The nanobody studied here covers a largely helical face of a plasmid stabilization system protein from Limnochorda pilosa, together with neighbouring strands and a loop near the end of the chain. This surface mixes hydrophobic side chains with charged ones. All structures and effects described come from a prediction model rather than from measurement, and they may not reflect real binding.

Target sequence: MGRVRFHEQAEQELVDAARYYESKSPGLGFAFLDEVERATAEIVEHPEAAPRIRGLIRRKLVRRFPYSVMYSAENDVVRMLAIANQKRRPTTGVDVNNWATRCESQWYIQLSPQSSLALGRPGA

Starting nanobody: EVQLQASGGGLVQAGGSLRLSCAASRSLILVKRAGWYRQAPGKQRELVASIKYNLKTNYPDSVKGRFAISRDNAENTVYLQMNSLKPEDTAVYYCNTEWFLGSDFWGQGTQVTVSS

Modelled complex:
């Protein structure tokens, strides 16, 4: 069973996108989050199926929305590196370097699709 | 950091009111469902209120009409308003949040004691 961890900046990108869509139409932000959750479940099921864009970084398209999940998968851990708007052309060297930096960061939030035990009391 | 702080918590006479709050350290827009649970000595933990991202609420019959859950995404806080309290409401109350992408987080328990 793989674990899913979100880089802090990826979480912020997710929050920002959800707020944007919700401001456009009630419920649209939640629809966006549902499609991200679907994409994440597909990543967890088949972590090596999506193509690499550079190094260990892979890209999974989000349905219905012009966004992609940038992630890496190693040792049964899926690291969500970015929630990127496709219209920004996310394959630039600057974008990839930023995501690679996140890959080595320790600021991850556990938002895994698994919750078999109530261990969600984050430390200070 | 998630912290649970019951406003006016502790001892209260039957018929009284309390408001519990649960402040989240991350944006509530990512929360699929927030809930309050309680556990009395010798009993299993039970749901007393839940609220989904679409603001739909759910209550068991034992508290319906007396308890109200709400969430304030701007303040990242979930509230439980408890009215018309009864001695059988005596329990440790826990806040829970279920986030998009699956993690559950629990606040620390807070004691509510309702005397006759």
């Amino acid at each position: 069973m793989g674990r899913v961890r979100f880089h802090e900046q990826a979480e912020q990108e997710l929050v920002d996108a959800a707020r944007y869509y919700e401001s456009k139409s009630p419920g649209l932000g939640f629809a966006f989050l549902d499609e991200v959750e679907r994409a994440t479940a597909e990543i967890v099921e088949h972590p090596e199926a999506a193509p690499r864009i550079r190094g260990l970084i892979r890209r999974k398209l989000v349905r219905r929305f012009p966004y992609s999940v940038m992630y890496s998968a190693e040792n049964d851990v899926v690291r969500m590196l970015a929630i990127a708007n496709q219209k920004r052309r996310p394959t630039t060297g600057v974008d990839v370097n930023n995501w690679a930096t996140r890959c080595e960061s320790q600021w991850y939030i556990q938002l895994s699709p698994q919750s078999s035990l109530a261990l969600g009391r984050p430390g200070a | 950091e998630v912290q649970l702080q019951a406003s006016g918590g502790g001892l209260v006479q039957a018929g009284g009111s309390l408001r519990l709050s649960c402040a989240a350290s991350r944006s509530l827009i990512l929360v699929k469902r927030a809930g309050w649970y309680r556990q009395a000595p010798g009993k299993q933990r039970e749901l007393v209120a839940s609220i989904k991202y679409n603001l739909k609420t759910n209550y068991p019959d034992s508290v319906k009409g007396r308890f109200a859950i709400s969430r304030d995404n701007a303040e990242n806080t979930v509230y439980l308003q408890m009215n018309s309290l009864k001695p059988e409401d005596t329990a440790v109350y826990y806040c829970n949040t279920e986030w998009f992408l699956g993690s559950d987080f629990w606040g620390q328990g807070t004691q509510v004691t309702v005397s006759s």

Residues are numbered sequentially along each chain, not by an antibody scheme. At the start, the binder's CDR1 residues R26, S27, I29 and L30 lie along the target helix bearing E11, V15 and R19, while its K32 pairs with target E37. Y53 in CDR2 meets target F30, and CDR3 reaches target L33, F6 and T40 through F100 and L101. Each variant is built on the running best, initially this design.

The D104K variant is compared with the running best, and its predicted binding is better. The CDR3 aspartate only grazes target S115, and the lysine finds no steady partner, although the pose shifts. The contacts do not explain the gain. D104K is carried forward.

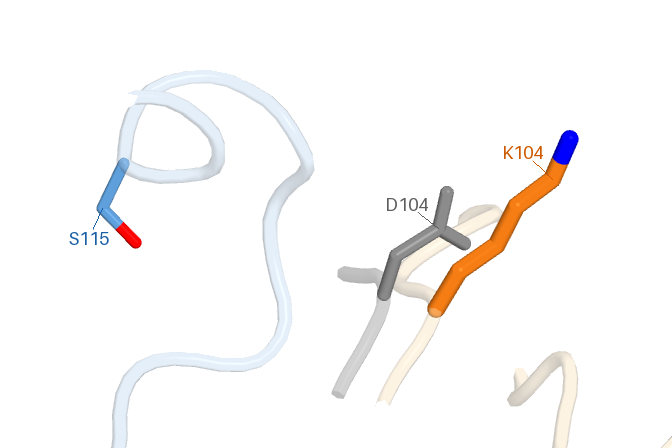
D104K near target S115, with the old side chain gray, the new one orange and target residues blue, as in all close-ups. These views use one predicted model apiece and draw its polar contacts as dashes; a bond that most other predictions lack is treated as absent in the text.

In silico, S103D+K104D should sharply lower affinity. Binder S103 gives up hydrogen bonds to the backbone of target L111 and S112, and the aspartate lies against Q114 instead. The pose moves, and binder F100 gains target D34 but leaves F6, L14 and V36. That lost hydrophobic contact may be the cost, though neither edit can be blamed alone.

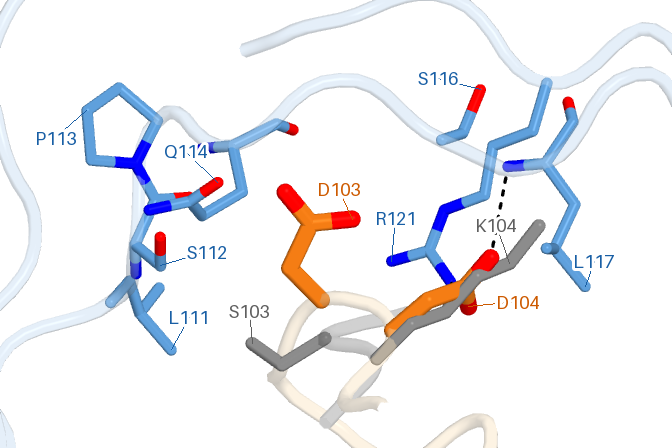
S103D+K104D beside the target loop, including L111, S112 and Q114.

The modelled effect of G102A on binding is a reduction. Both residues merely brush target E37 and P113, so the contacts offer no explanation. CDR3 may need a backbone shape here that glycine adopts more easily, and G102 stays.

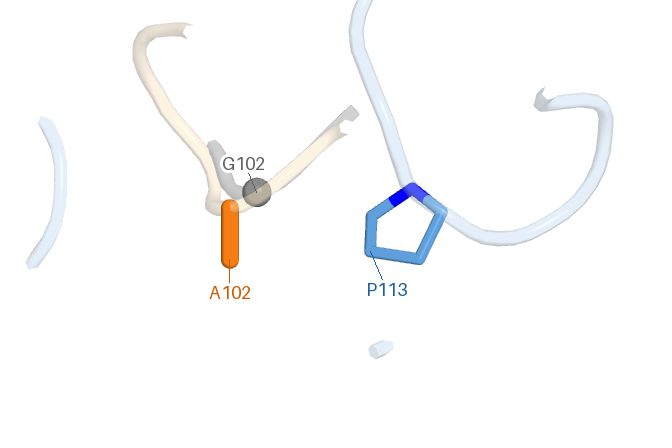
G102A near target P113.

Predicted binding after Y53R+E98D is stronger. The CDR2 arginine keeps the tyrosine's contact with target F30 and adds a salt bridge to D34, as suits a long aliphatic stem with a charged tip. Position 98 in CDR3 has no steady contact before or after. The bridge is the likeliest explanation, but the edits arrive together and the pose shifts. Both join the running best.

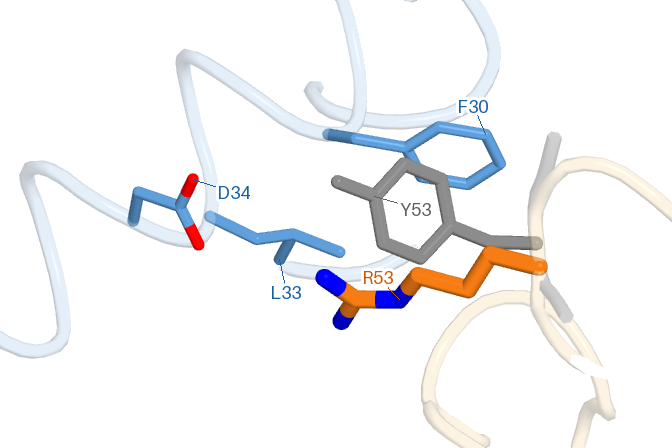
Y53R with target F30, L33 and D34.

If the binder takes on L101T+K104H, its engagement with the target will likely be severely impaired. L101 sits against target F6, E37, T40 and L111, with a backbone hydrogen bond to E37, whereas the shorter, polar threonine only skims V4 and F6. Position 104 remains unpartnered. In the altered pose, binder R53 gains target L33 and E37, while L30 and F100 both lose L33. The pair is set aside.

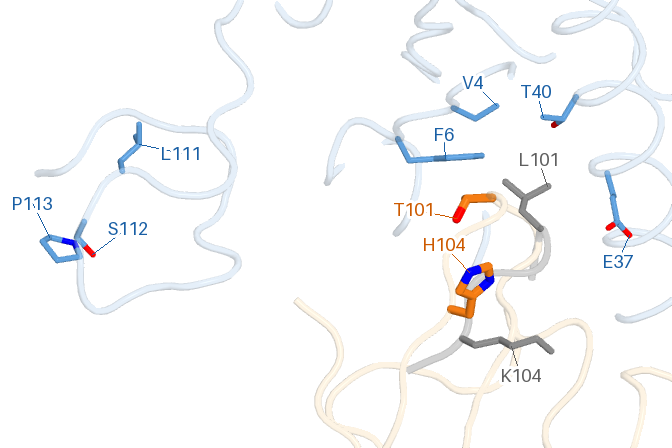
L101T+K104H, with target residues including F6, E37, T40 and L111.

With L101G, binding drops steeply, per the model. Glycine keeps none of the leucine's steady contacts. This single edit shows the importance of L101, presumably as a hydrophobic anchor, and the leucine is retained.

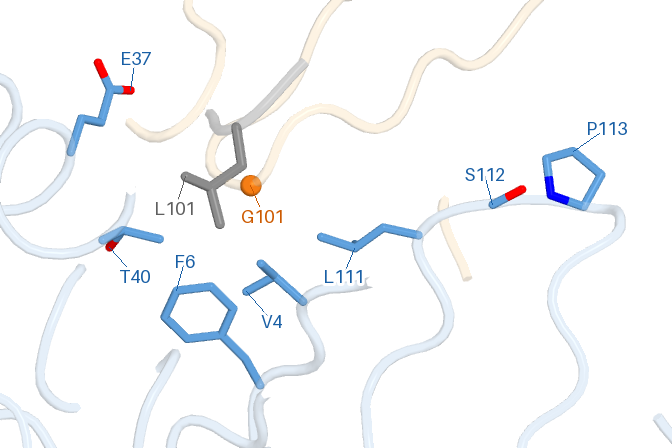
L101G amid target V4, F6, E37, T40 and L111.

The K32T+F100L variant is judged far worse in predicted binding. Threonine cannot reproduce the binder's salt bridge to target E37. Leucine at 100 still meets target L33 and E37 but, in a shifted pose, misses F6, L14 and V36, which the aromatic ring reaches. Either loss could matter, and neither edit is kept.

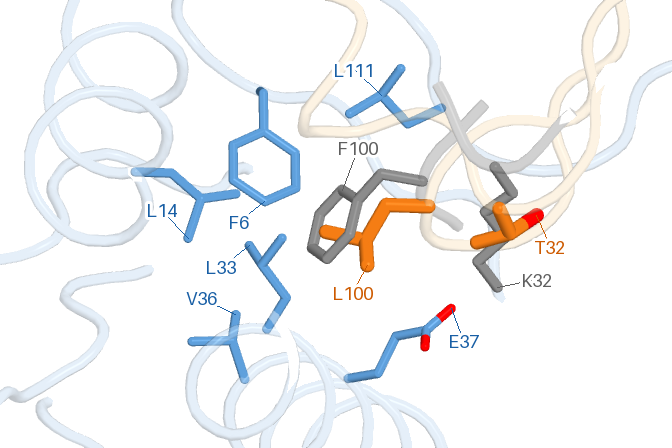
K32T+F100L with target F6, L14, L33, V36 and E37.

In silico, N54D+S103L should raise affinity. Position 54 in CDR2 has no steady partner with either side chain. Binder S103 by now only grazes target L111 and S112, and leucine settles against L111 as the pose adjusts. This hydrophobic pairing plausibly supplies the gain, although it is not isolated. Both edits are carried forward.

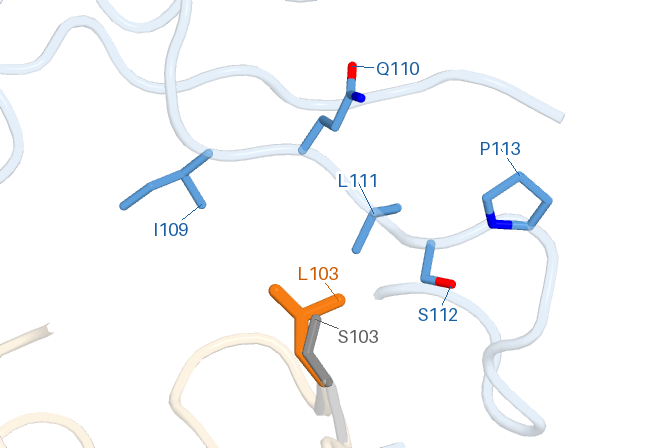
S103L beside the target stretch from I109 to P113.

The computed effect of R53H+K104L is a large reduction in binding. Histidine preserves the contact with target F30 but, being shorter and mostly neutral, loses the bridge to D34. Leucine at 104 gives up the lysine's faint contact with target S116 and L117, and the pose moves. The result fits a role for the bridge without proving it, and the running best stands.

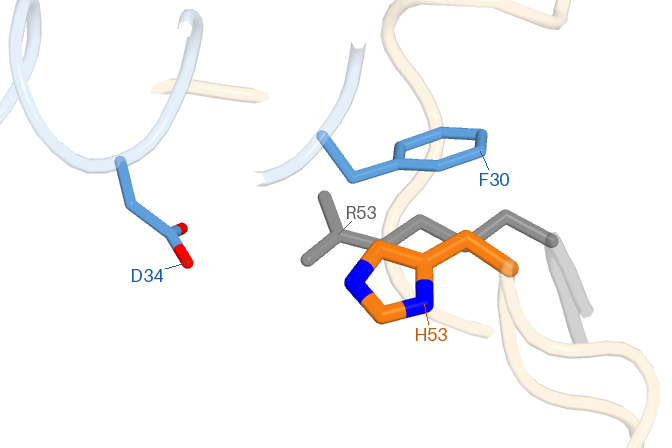
R53H with target F30 and D34.

Binding after S27G+G102Y is predicted to be much weaker. Without the serine side chain, CDR1 loses a hydrogen bond to target R19 and its firm contact with V15. The bulky tyrosine only brushes target E37, and the pose shifts, bringing binder R53 against L33. The edits remove a useful-looking contact and offer little in exchange, so both are dropped.

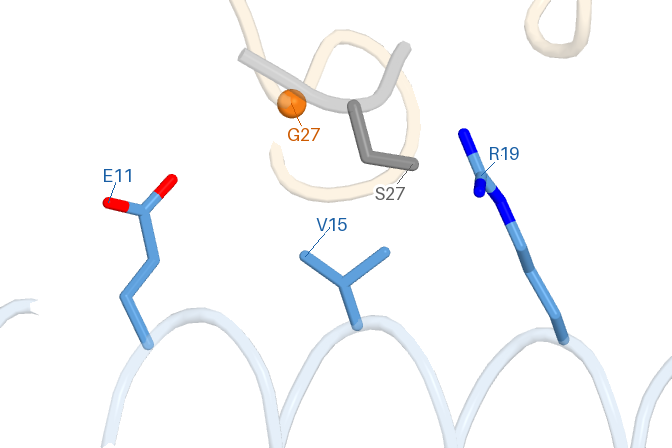
S27G with target E11, V15 and R19.

On taking K32T+G102I, the binder will likely engage the target far less well. Its salt bridge from position 32 to target E37 becomes a hydrogen bond, and the isoleucine finds no steady partner. In the new pose, binder R53 reaches target L33 and E37, but S27 loses V15 and both S27 and I29 lose R19. A branched residue at 102 may strain CDR3, although its share of the loss is unknown. Neither edit is retained.

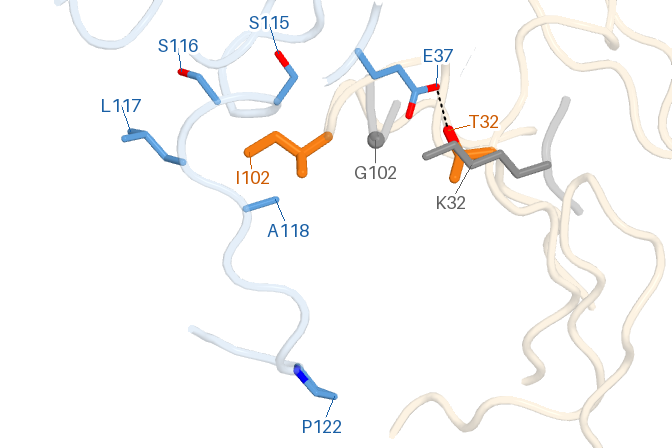
K32T+G102I with target E37 and loop residues including S115 and L117.

With F100H, modelled binding drops. The phenylalanine spans target F6, L14, L33, V36 and E37, whereas histidine, in a shifted pose, makes only glancing contact with L14 and E37. A smaller, polar ring appears poorly suited to this hydrophobic patch, and F100 stays.

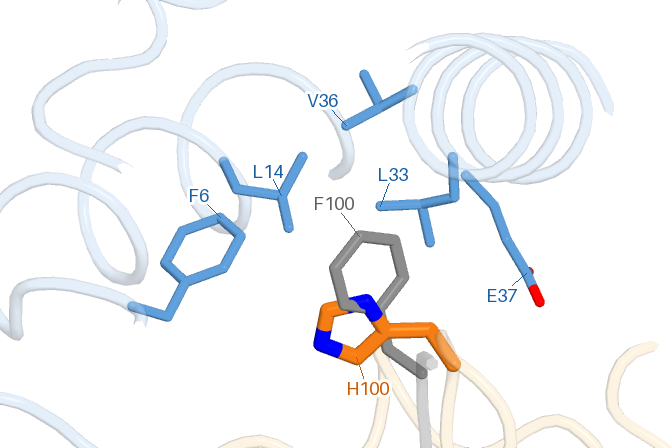
F100H among target F6, L14, L33, V36 and E37.

Against the running best, R26Y+L101F is predicted to bind far worse. Tyrosine forfeits the CDR1 salt bridge to target E11. Phenylalanine keeps most of the leucine's contacts, including the backbone hydrogen bond, but loses target L119 as the pose shifts. The missing charge pair, a poorly fitting ring or both may be responsible, and the pair is discarded.

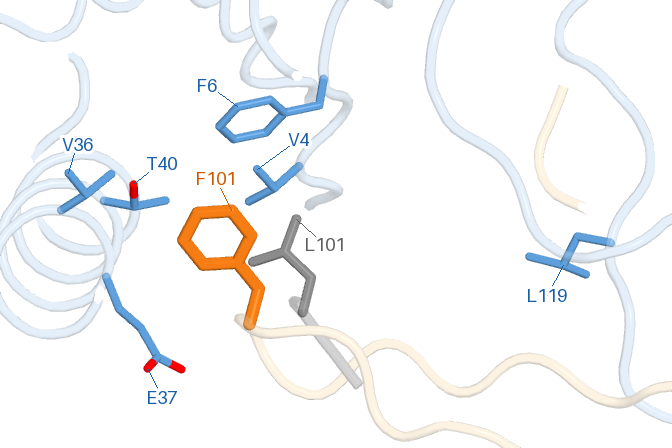
L101F with target F6, E37, T40 and L119.

L101G, now made on the updated running best, should again greatly lower affinity in silico. The pose shifts and the backbone hydrogen bond to target E37 survives, but the packing against F6, E37, T40 and L119 disappears. This suggests that the hydrogen bond cannot substitute for the side chain, and L101 remains.

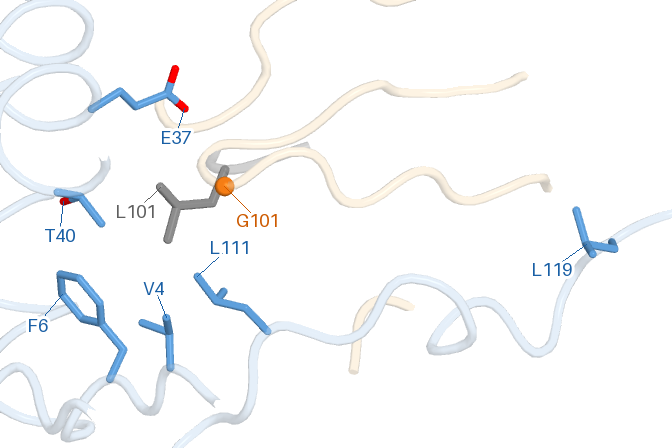
L101G with target F6, E37, T40, L111 and L119.

The predicted effect of F100W+L101K is a severe reduction in binding. The model cannot place this variant with confidence, so no new contacts can be described. Enlarging one hydrophobic anchor while charging its neighbour may be more than the site can accommodate. The running best is unchanged.

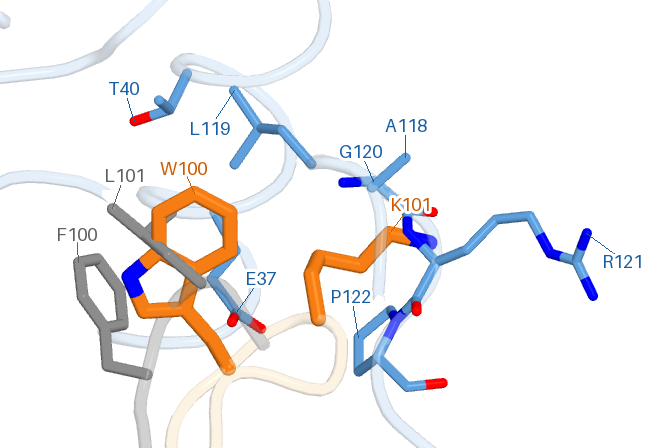
F100W+L101K laid onto the earlier design's pose, near target E37, T40 and L119.

Computed binding after L103D+K104D is much weaker. D103 still meets target L111 and adds a hydrogen bond to the S112 backbone, while D104 has no steady partner. As the pose shifts, binder K32 and R53 gain contacts around target E37, but L101 loses its backbone bond there. Added contacts thus do not guarantee improvement, and adjacent negative charges may sit poorly near this acidic helix. The edits are not kept.

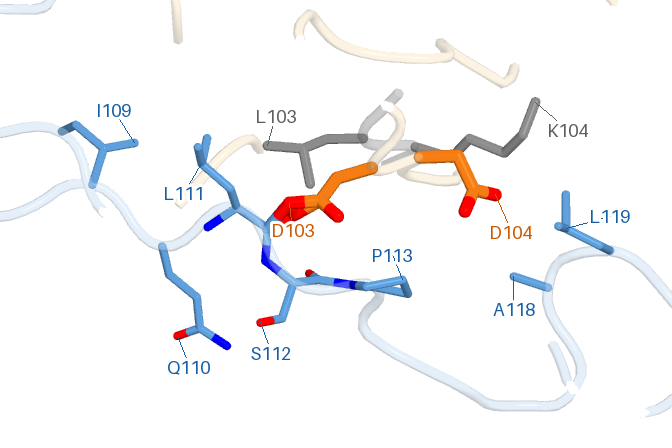
L103D+K104D with target residues including L111, S112 and L119.

The overall best design carries Y53R+N54D+E98D+S103L+D104K. It has a confidently modelled interface and is predicted to bind far better than the starting nanobody.

Final nanobody: EVQLQASGGGLVQAGGSLRLSCAASRSLILVKRAGWYRQAPGKQRELVASIKRDLKTNYPDSVKGRFAISRDNAENTVYLQMNSLKPEDTAVYYCNTDWFLGLKFWGQGTQVTVSS

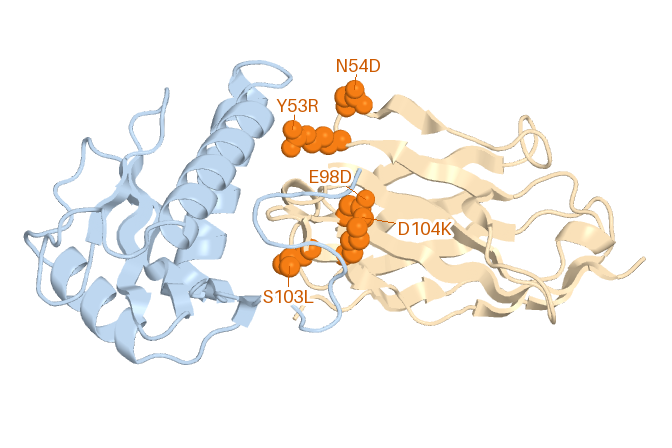
The whole final complex, with the target pale blue, the binder pale orange and side chains that differ from the start as orange spheres.

For this target, the predictions favor a hydrophobic CDR3 centre, with F100 against target F6, L14, L33 and V36, L101 against F6, T40 and L119, and glycine at 102. Single edits support each of these choices. Paired edits give less certain support for leucine at 103 beside target L111, a serine at 27 bonding to R19, and positive side chains at 26, 32 and 53 facing E11, E37 and D34. Binder I29 and L30 supply further hydrophobic contact but are untested, and lysine is preferred to aspartate at 104 without a clear partner. The predictions disfavor smaller or polar residues at 100 and 101, added bulk at 102, aspartates at both 103 and 104, and variants that give up the surrounding salt bridges.